Side-chain changes in a minibinder against the minor capsid protein

Target, the minor capsid protein: MAIGKNFFSRMFGKLNIDRSGPGYSLKVSYEAFGKRLDKAQDALDAQVWQDIQRYMPMDTGTLIAETDTLNKSTRGEVYLYPPDSDYGHYQYEGELYVDPVYGKGAFYDPEYGYWSRPGVKKVPSGKPIFYGRESAEAHWDEAAEKNHAKSWLAVARRAMKGD

Starting binder, 69 residues: SPSPSRIEGLFLILLLEEVAAKMKKKGKDPSEPEEAIAKARKEMKENGQASPKTFMKLFELAFLYDADD

Modelled complex:
Amino acid sequence: MAIGKNFFSRMFGKLNIDRSGPGYSLKVSYEAFGKRLDKAQDALDAQVWQDIQRYMPMDTGTLIAETDTLNKSTRGEVYLYPPDSDYGHYQYEGELYVDPVYGKGAFYDPEYGYWSRPGVKKVPSGKPIFYGRESAEAHWDEAAEKNHAKSWLAVARRAMKGD
Amino acid sequence: SPSPSRIEGLFLILLLEEVAAKMKKKGKDPSEPEEAIAKARKEMKENGQASPKTFMKLFELAFLYDADD
Repeated sequence: MAIGKNFFSRMFGKLNIDRSGPGYSLKVSYEAFGKRLDKAQDALDAQVWQDIQRYMPMDTGTLIAETDTLNKSTRGEVYLYPPDSDYGHYQYEGELYVDPVYGKGAFYDPEYGYWSRPGVKKVPSGKPIFYGRESAEAHWDEAAEKNHAKSWLAVARRAMKGD
Repeated sequence: SPSPSRIEGLFLILLLEEVAAKMKKKGKDPSEPEEAIAKARKEMKENGQASPKTFMKLFELAFLYDADD
């Protein structure tokens, strides 16, 4: 279930409840709470994505830039890597995936840089990925939560109160 | 299917974790929110999001405990 714009407020806004009875008062209460949750979700998405970036690999910056583009165009969800990115998936899991024939994670060309055989599905090597960036680690959403969960909750609660 | 590429539902989980911590401090039984949180985190790890049923439980608890606070 994806959380889109105004998801919480829309979830309760379509109830047909007698406006003069206790059901109407309850529906209004749920709608008001849903609107507060929508505001909290918006603020949280932005802060979470900002904090996650520190823990992501940054060899060329392409992974972060592509993921940033996705996160600027969506709401209610925070992408950890582009959904169609094999590279993003391997980096997130932290296990070095290698060419099944040559046993390499990538080939190196002095002019082209790192590359992989097109169309070849890599296999897990059993080895961890070495991240060049000191703060980077696998499962960077979990790493960010470990270090930022209190500030995330504070941001969300502040937004929930209506700013 | 592969590991999820995105996360959802984090706010309700963080909110309920704080609720459960406050309940412990007051000597109240935190089992209900703790069980809901655990189920949601498992589903998020496996699927990138909580199921609709699990999500609605988180919402209900957040609403009830917000009303109590």

All structures were modeled, and the effects on binding are estimates that no experiment has tested.

Round 1. Binder Glu8 to Phe and Phe11 to Leu were tried together, and computed binding went down. Glu8, in a loop, had only grazed target Met1, Ile3 and Gly76, while Phe11, in helix 1, had rested against target Leu37, Ala40, Leu44, Ala156 and Met160. The variant could not be placed reliably, and neither change could be blamed alone. The starting design remained the incumbent.

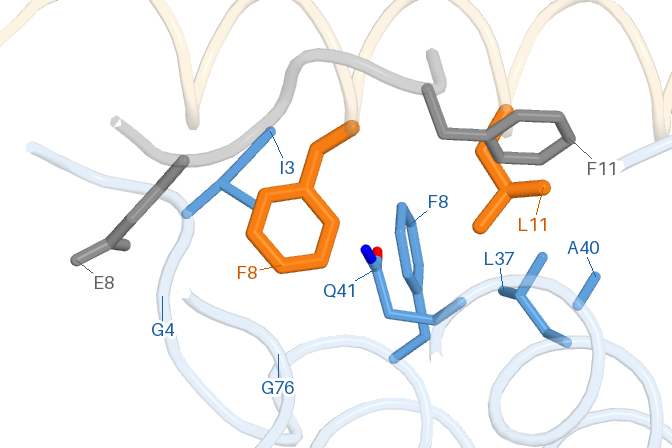
Binder Glu8 to Phe and Phe11 to Leu, with old side chains in gray, new ones in orange and target residues, including Ile3, Phe8 and Leu37, in blue. Only one of the repeated predictions is pictured each time, with dashes for its possible hydrogen bonds; the text counts only contacts that most of the models share.

Round 2. Binder Ile7 to Gln was computed to be unfavorable and was dropped. This loop isoleucine had lain against target Val78. No dependable arrangement emerged for the variant, but a polar amide probably made a poorer partner for valine than a branched hydrocarbon did.

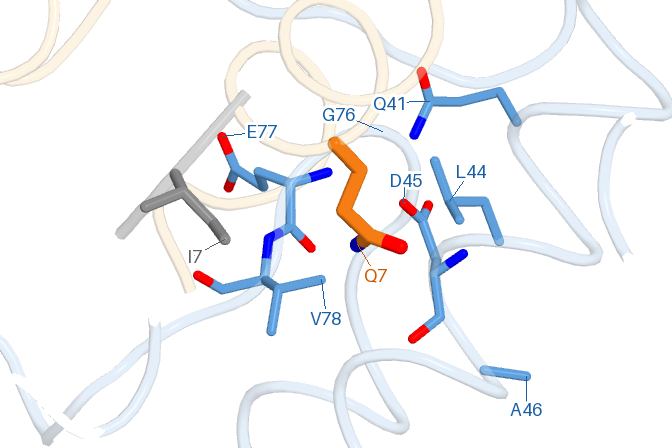
Binder Ile7 to Gln, overlaid on the incumbent's pose, near target Leu44, Glu77 and Val78.

Round 3. Pairing binder Arg6 to Val with Leu12 to Val was predicted to be damaging, so the incumbent stood. Loop residue Arg6 had formed a salt bridge with target Glu77, and Leu12 in helix 1 had contacted target Phe8 and Leu37. Valine offers neither arginine's charge nor leucine's reach. Either loss may have mattered, though the variant's position was uncertain.

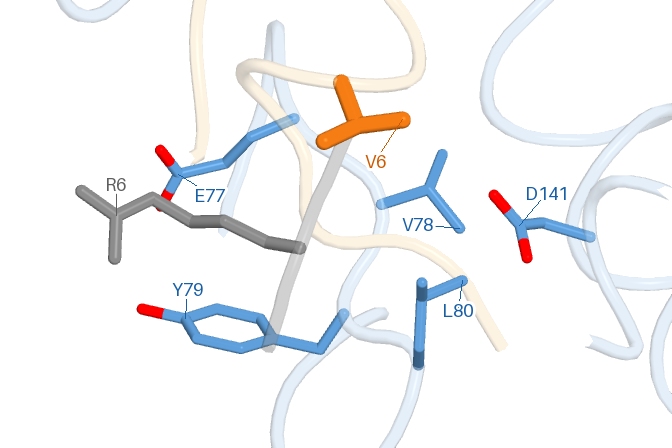
Binder Arg6 to Val, overlaid on the incumbent's pose, near target Glu77, Val78 and Tyr79.

Round 4. Computed binding fell with binder Arg41 to Glu, which was not kept. From helix 2, the arginine had made a salt bridge with target Glu145. Reversing the charge presumably turned attraction into repulsion, although no trustworthy model of the new complex was obtained.

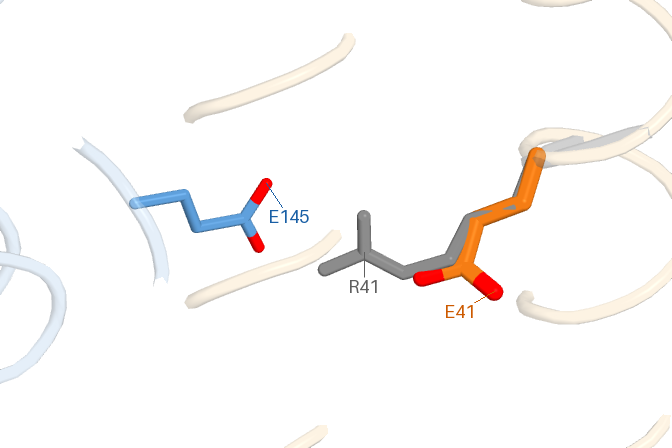
Binder Arg41 to Glu, overlaid on the incumbent's pose, with target Glu145.

Round 5. Binder Phe63 to His was predicted to be advantageous, and the variant became the incumbent. In helix 3, phenylalanine had leaned on target Ser29, Tyr30 and Phe33. Histidine preserved those contacts and added a hydrogen bond to Ser29, suggesting that a polar ring suited this mix of aromatic and hydroxyl groups. Binder Met56 also traded its contact with target Met11 for one with Tyr30.

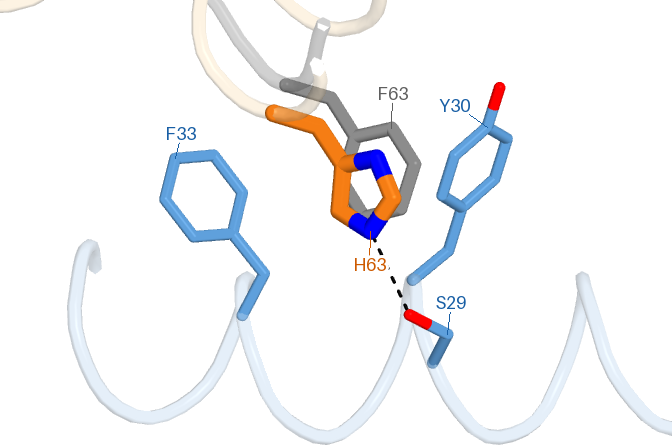
Binder Phe63 to His beside target Ser29, Tyr30 and Phe33.

Round 6. With binder Leu15 to Asn, computed binding dropped sharply, and leucine was retained. This helix 1 residue had made only glancing contact with target Leu153 and Arg157, too little to explain so large an effect. The variant had no well-defined placement. Lost hydrophobic surface or asparagine's low helix propensity may have contributed.

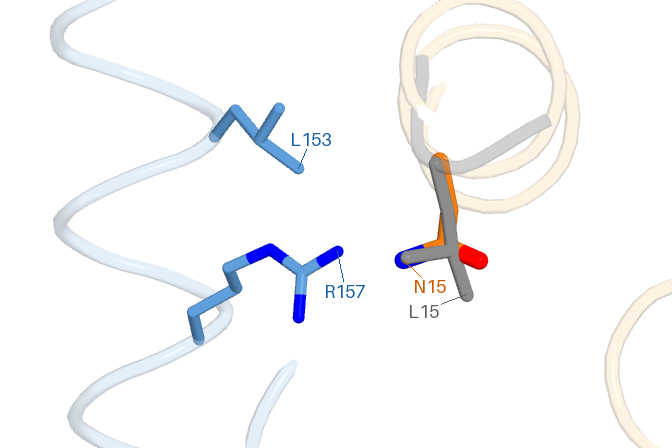
Binder Leu15 to Asn, overlaid on the incumbent's pose, near target Leu153 and Arg157.

Round 7. Binder Leu14 to Ile was computed to be strongly unfavorable and was discarded. Leu14, also in helix 1, had just brushed target Glu145, Ala149, Trp152 and Leu153, and the variant could not be positioned with confidence, so the contacts left the loss unexplained. Isoleucine branches closer to the backbone, which may have disturbed the helix or its fit.

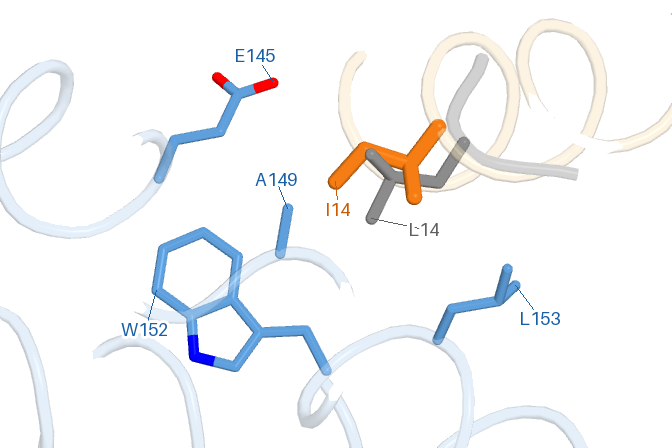
Binder Leu14 to Ile, overlaid on the incumbent's pose, near target Glu145, Ala149, Trp152 and Leu153.

Round 8. Binder Glu60 to Leu left computed binding about level, and the incumbent stayed. Both side chains reached from helix 3 to target Tyr30. Elsewhere, binder Phe11, Met56 and Phe59 lost contact with target Leu153, Tyr30 and Met11, respectively, and binder Lys22 approached the similarly charged target Arg157. A more hydrophobic residue here apparently offered no net benefit.

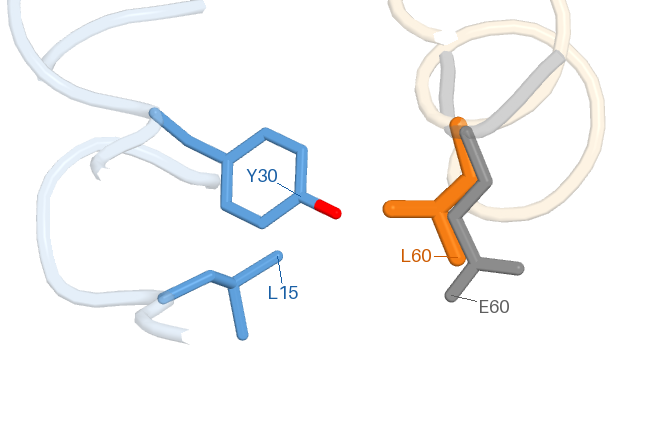
Binder Glu60 to Leu with target Leu15 and Tyr30.

Round 9. Binder Phe11 to Leu, now made alone, sent computed binding up substantially and was carried forward. Leucine kept target Leu37, Ala40 and Leu44, gave up Leu153, Ala156 and Met160, and picked up Phe8 and Gln41. The binder shifted, gaining hydrogen bonds from its Ser1 to target Tyr92 and Asp141 and from its Ser3 to the backbone of target Leu80. Binder Glu8 and Glu17 also drew away from the like charges of target Glu77 and Glu145. The smaller side chain may have allowed a better seating. In hindsight, Glu8 to Phe was the likely liability in round 1.

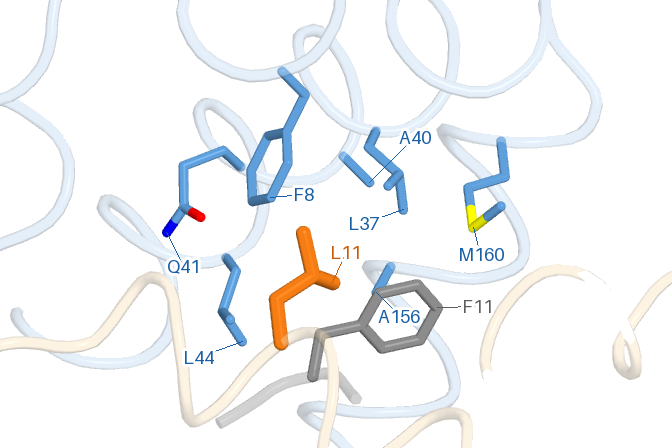
Binder Phe11 to Leu among target Phe8, Leu37, Ala40, Gln41 and Leu44.

Round 10. Together, binder Leu11 to Tyr and Leu14 to Tyr were predicted to be severely damaging, and both leucines stayed. Leu11 had occupied the patch around target Leu37 and Leu44, while Leu14 had by then settled against target Trp152 and Leu153. Bulky rings bearing hydroxyls may have fitted these largely nonpolar surfaces poorly, but no reliable complex emerged and the two effects could not be separated.

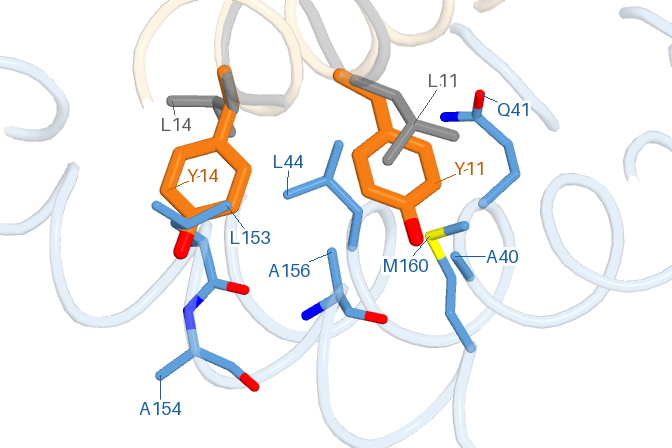
Binder Leu11 to Tyr and Leu14 to Tyr, overlaid on the incumbent's pose, near target Ala40, Leu44, Leu153 and Met160.

Round 11. Computed binding went far down after binder Leu15 to Arg, leaving the incumbent in place. The leucine had contacted target Met160, whereas the arginine variant found no convincing placement. Taken with the asparagine result, this suggested a need for a nonpolar side chain.

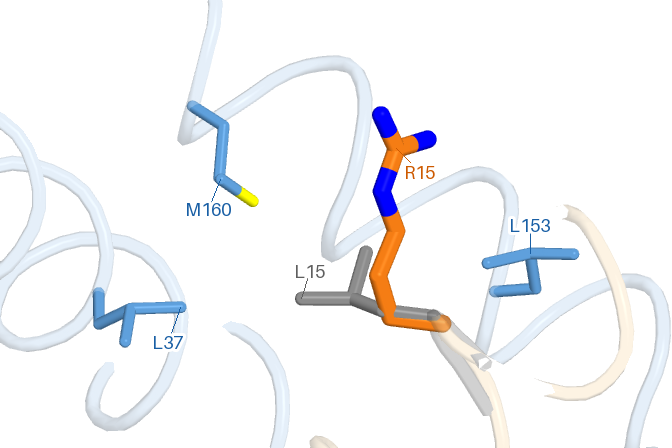
Binder Leu15 to Arg, overlaid on the incumbent's pose, near target Leu37, Leu153 and Met160.

Round 12. The combination of binder Glu18 to Asp and Ala62 to Ile was computed to be favorable, and both entered the incumbent. Asp18, in helix 1, preserved the contact with target Leu153 and the salt bridge to Arg157. Ile62, in helix 3, met target Phe33 as alanine had. The binder shifted again: its Ser5 formed backbone hydrogen bonds with target Leu80 and Tyr81, and its Ser3 bonded to target Glu93, while the hydrogen bonds gained in round 9 were lost. A shorter acid, a larger nonpolar group or both could have been responsible.

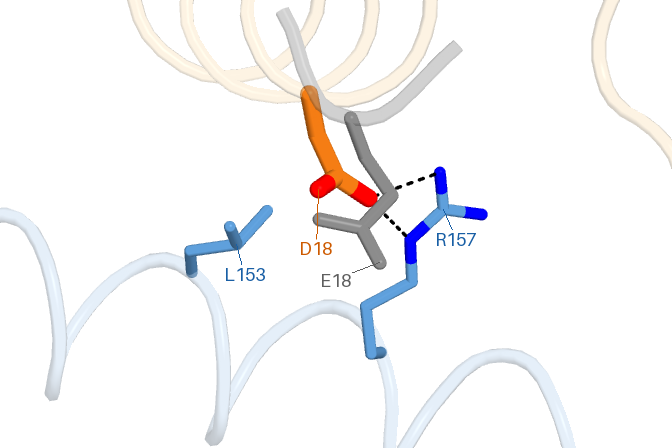
Binder Glu18 to Asp with target Leu153 and Arg157.

Round 13. Binder Met56 to Tyr was predicted to be tolerated, without a gain, and was not adopted. Methionine in helix 3 had touched target Phe12 and Tyr30, whereas tyrosine lay against Met1 and Met11. One set of nonpolar contacts seemed to substitute for another.

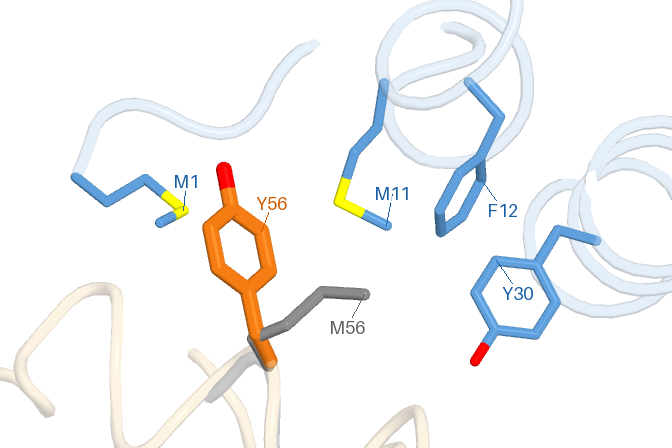
Binder Met56 to Tyr among target Met1, Met11, Phe12 and Tyr30.

Round 14. Binder Leu11 to Ala brought computed binding down steeply and was rejected. Packing against target Phe8, Leu37, Ala40, Gln41 and Leu44 gave way to a backbone hydrogen bond to Gln41, and binder Phe55 lost touch with target Met1. Alanine was probably too small to fill the site, which appeared to prefer leucine's intermediate size over either alanine or phenylalanine.

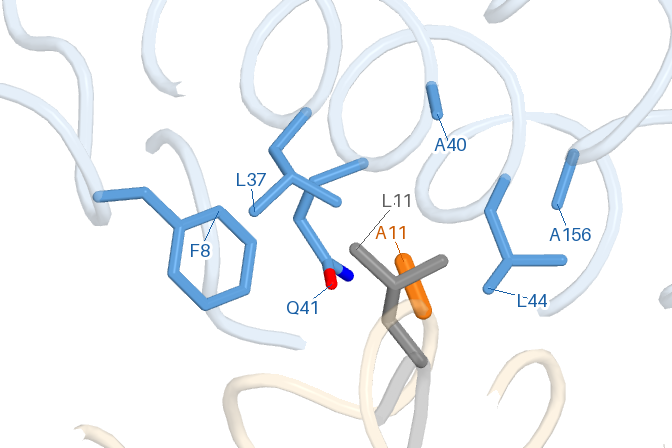
Binder Leu11 to Ala among target Phe8, Leu37, Gln41 and Leu44.

Round 15. Computed binding was essentially unchanged by binder Ser3 to Pro, so serine remained. In this loop, proline kept the backbone hydrogen bond to target Tyr81, lost the contact with Tyr92, and rested against Glu93 instead of hydrogen bonding to it. Those polar bonds may have added little, or the new packing may have offset their loss.

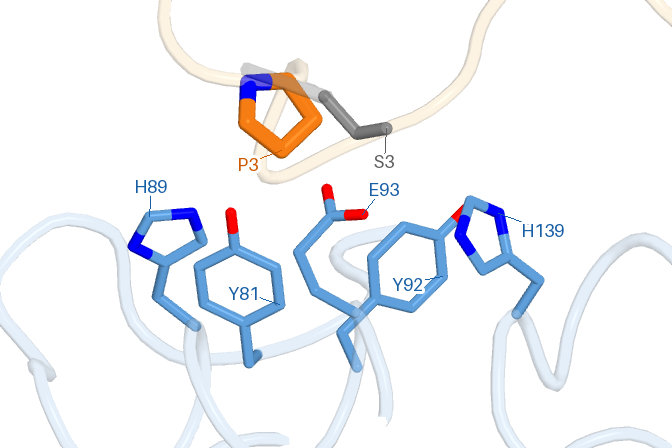
Binder Ser3 to Pro near target Tyr81, Tyr92 and Glu93.

Round 16. Binder Leu15 to Glu with Met56 to Ile was computed to be highly unfavorable, and neither was kept. Leu15 had lain against target Arg157 and Met160, and Met56 against target Phe12 and Tyr30. The variant's arrangement was unresolved. Glutamate might have paired with Arg157, yet the outcome matched the earlier polar replacements of Leu15, although Ile56 could have shared the blame.

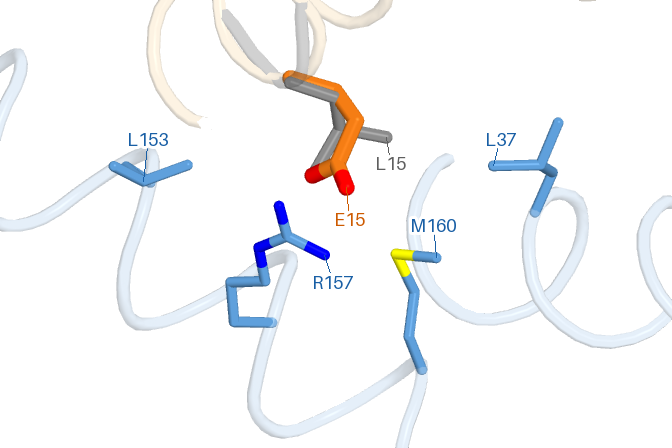
Binder Leu15 to Glu, overlaid on the incumbent's pose, near target Leu153, Arg157 and Met160.

The best design was the incumbent from round 12, which carried Phe11 to Leu, Glu18 to Asp, Ala62 to Ile and Phe63 to His. Its computed binding was far above that of the starting design, and its interface was modeled with confidence.

Final binder: SPSPSRIEGLLLILLLEDVAAKMKKKGKDPSEPEEAIAKARKEMKENGQASPKTFMKLFELIHLYDADD

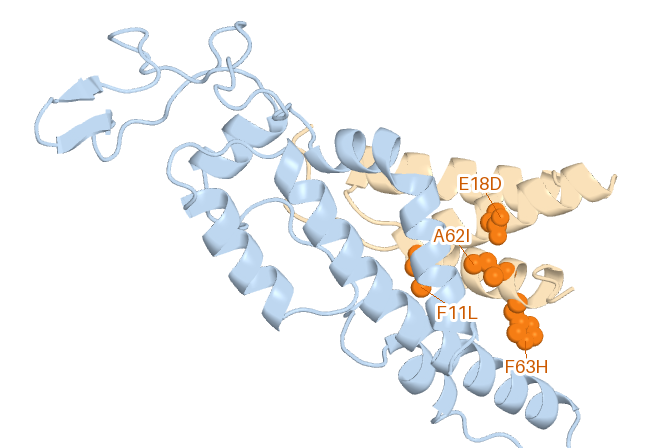
The whole final complex, with the target in pale blue, the binder in pale orange and side chains that differ from the start as orange spheres.

Against this target, the predictions favored a leucine-rich face on binder helix 1. The clearest preference was for a medium-sized aliphatic side chain at position 11, facing target Phe8, Leu37 and Leu44. Leucine was also preferred at position 14, beside target Trp152, and at position 15, beside target Met160. On helix 3, the models favored a ring able to hydrogen bond with target Ser29 at position 63. Binder Phe55 and Phe59 covered the aromatic surface around target Phe8, though neither was varied.

Around this core, the predictions favored a nonpolar residue at binder position 7 against target Val78, and arginine at position 41 opposite target Glu145. Binder Asp18, facing target Arg157, and Ile62, facing target Phe33, were supported only as a pair, as was keeping binder Arg6 and Leu12. Positions 3, 56 and 60 each accepted a substitution without benefit. The predictions argued against alanine or an aromatic ring at 11, isoleucine at 14, polar replacements at 7 and 15, charge reversal at 41 and, probably, phenylalanine at 8.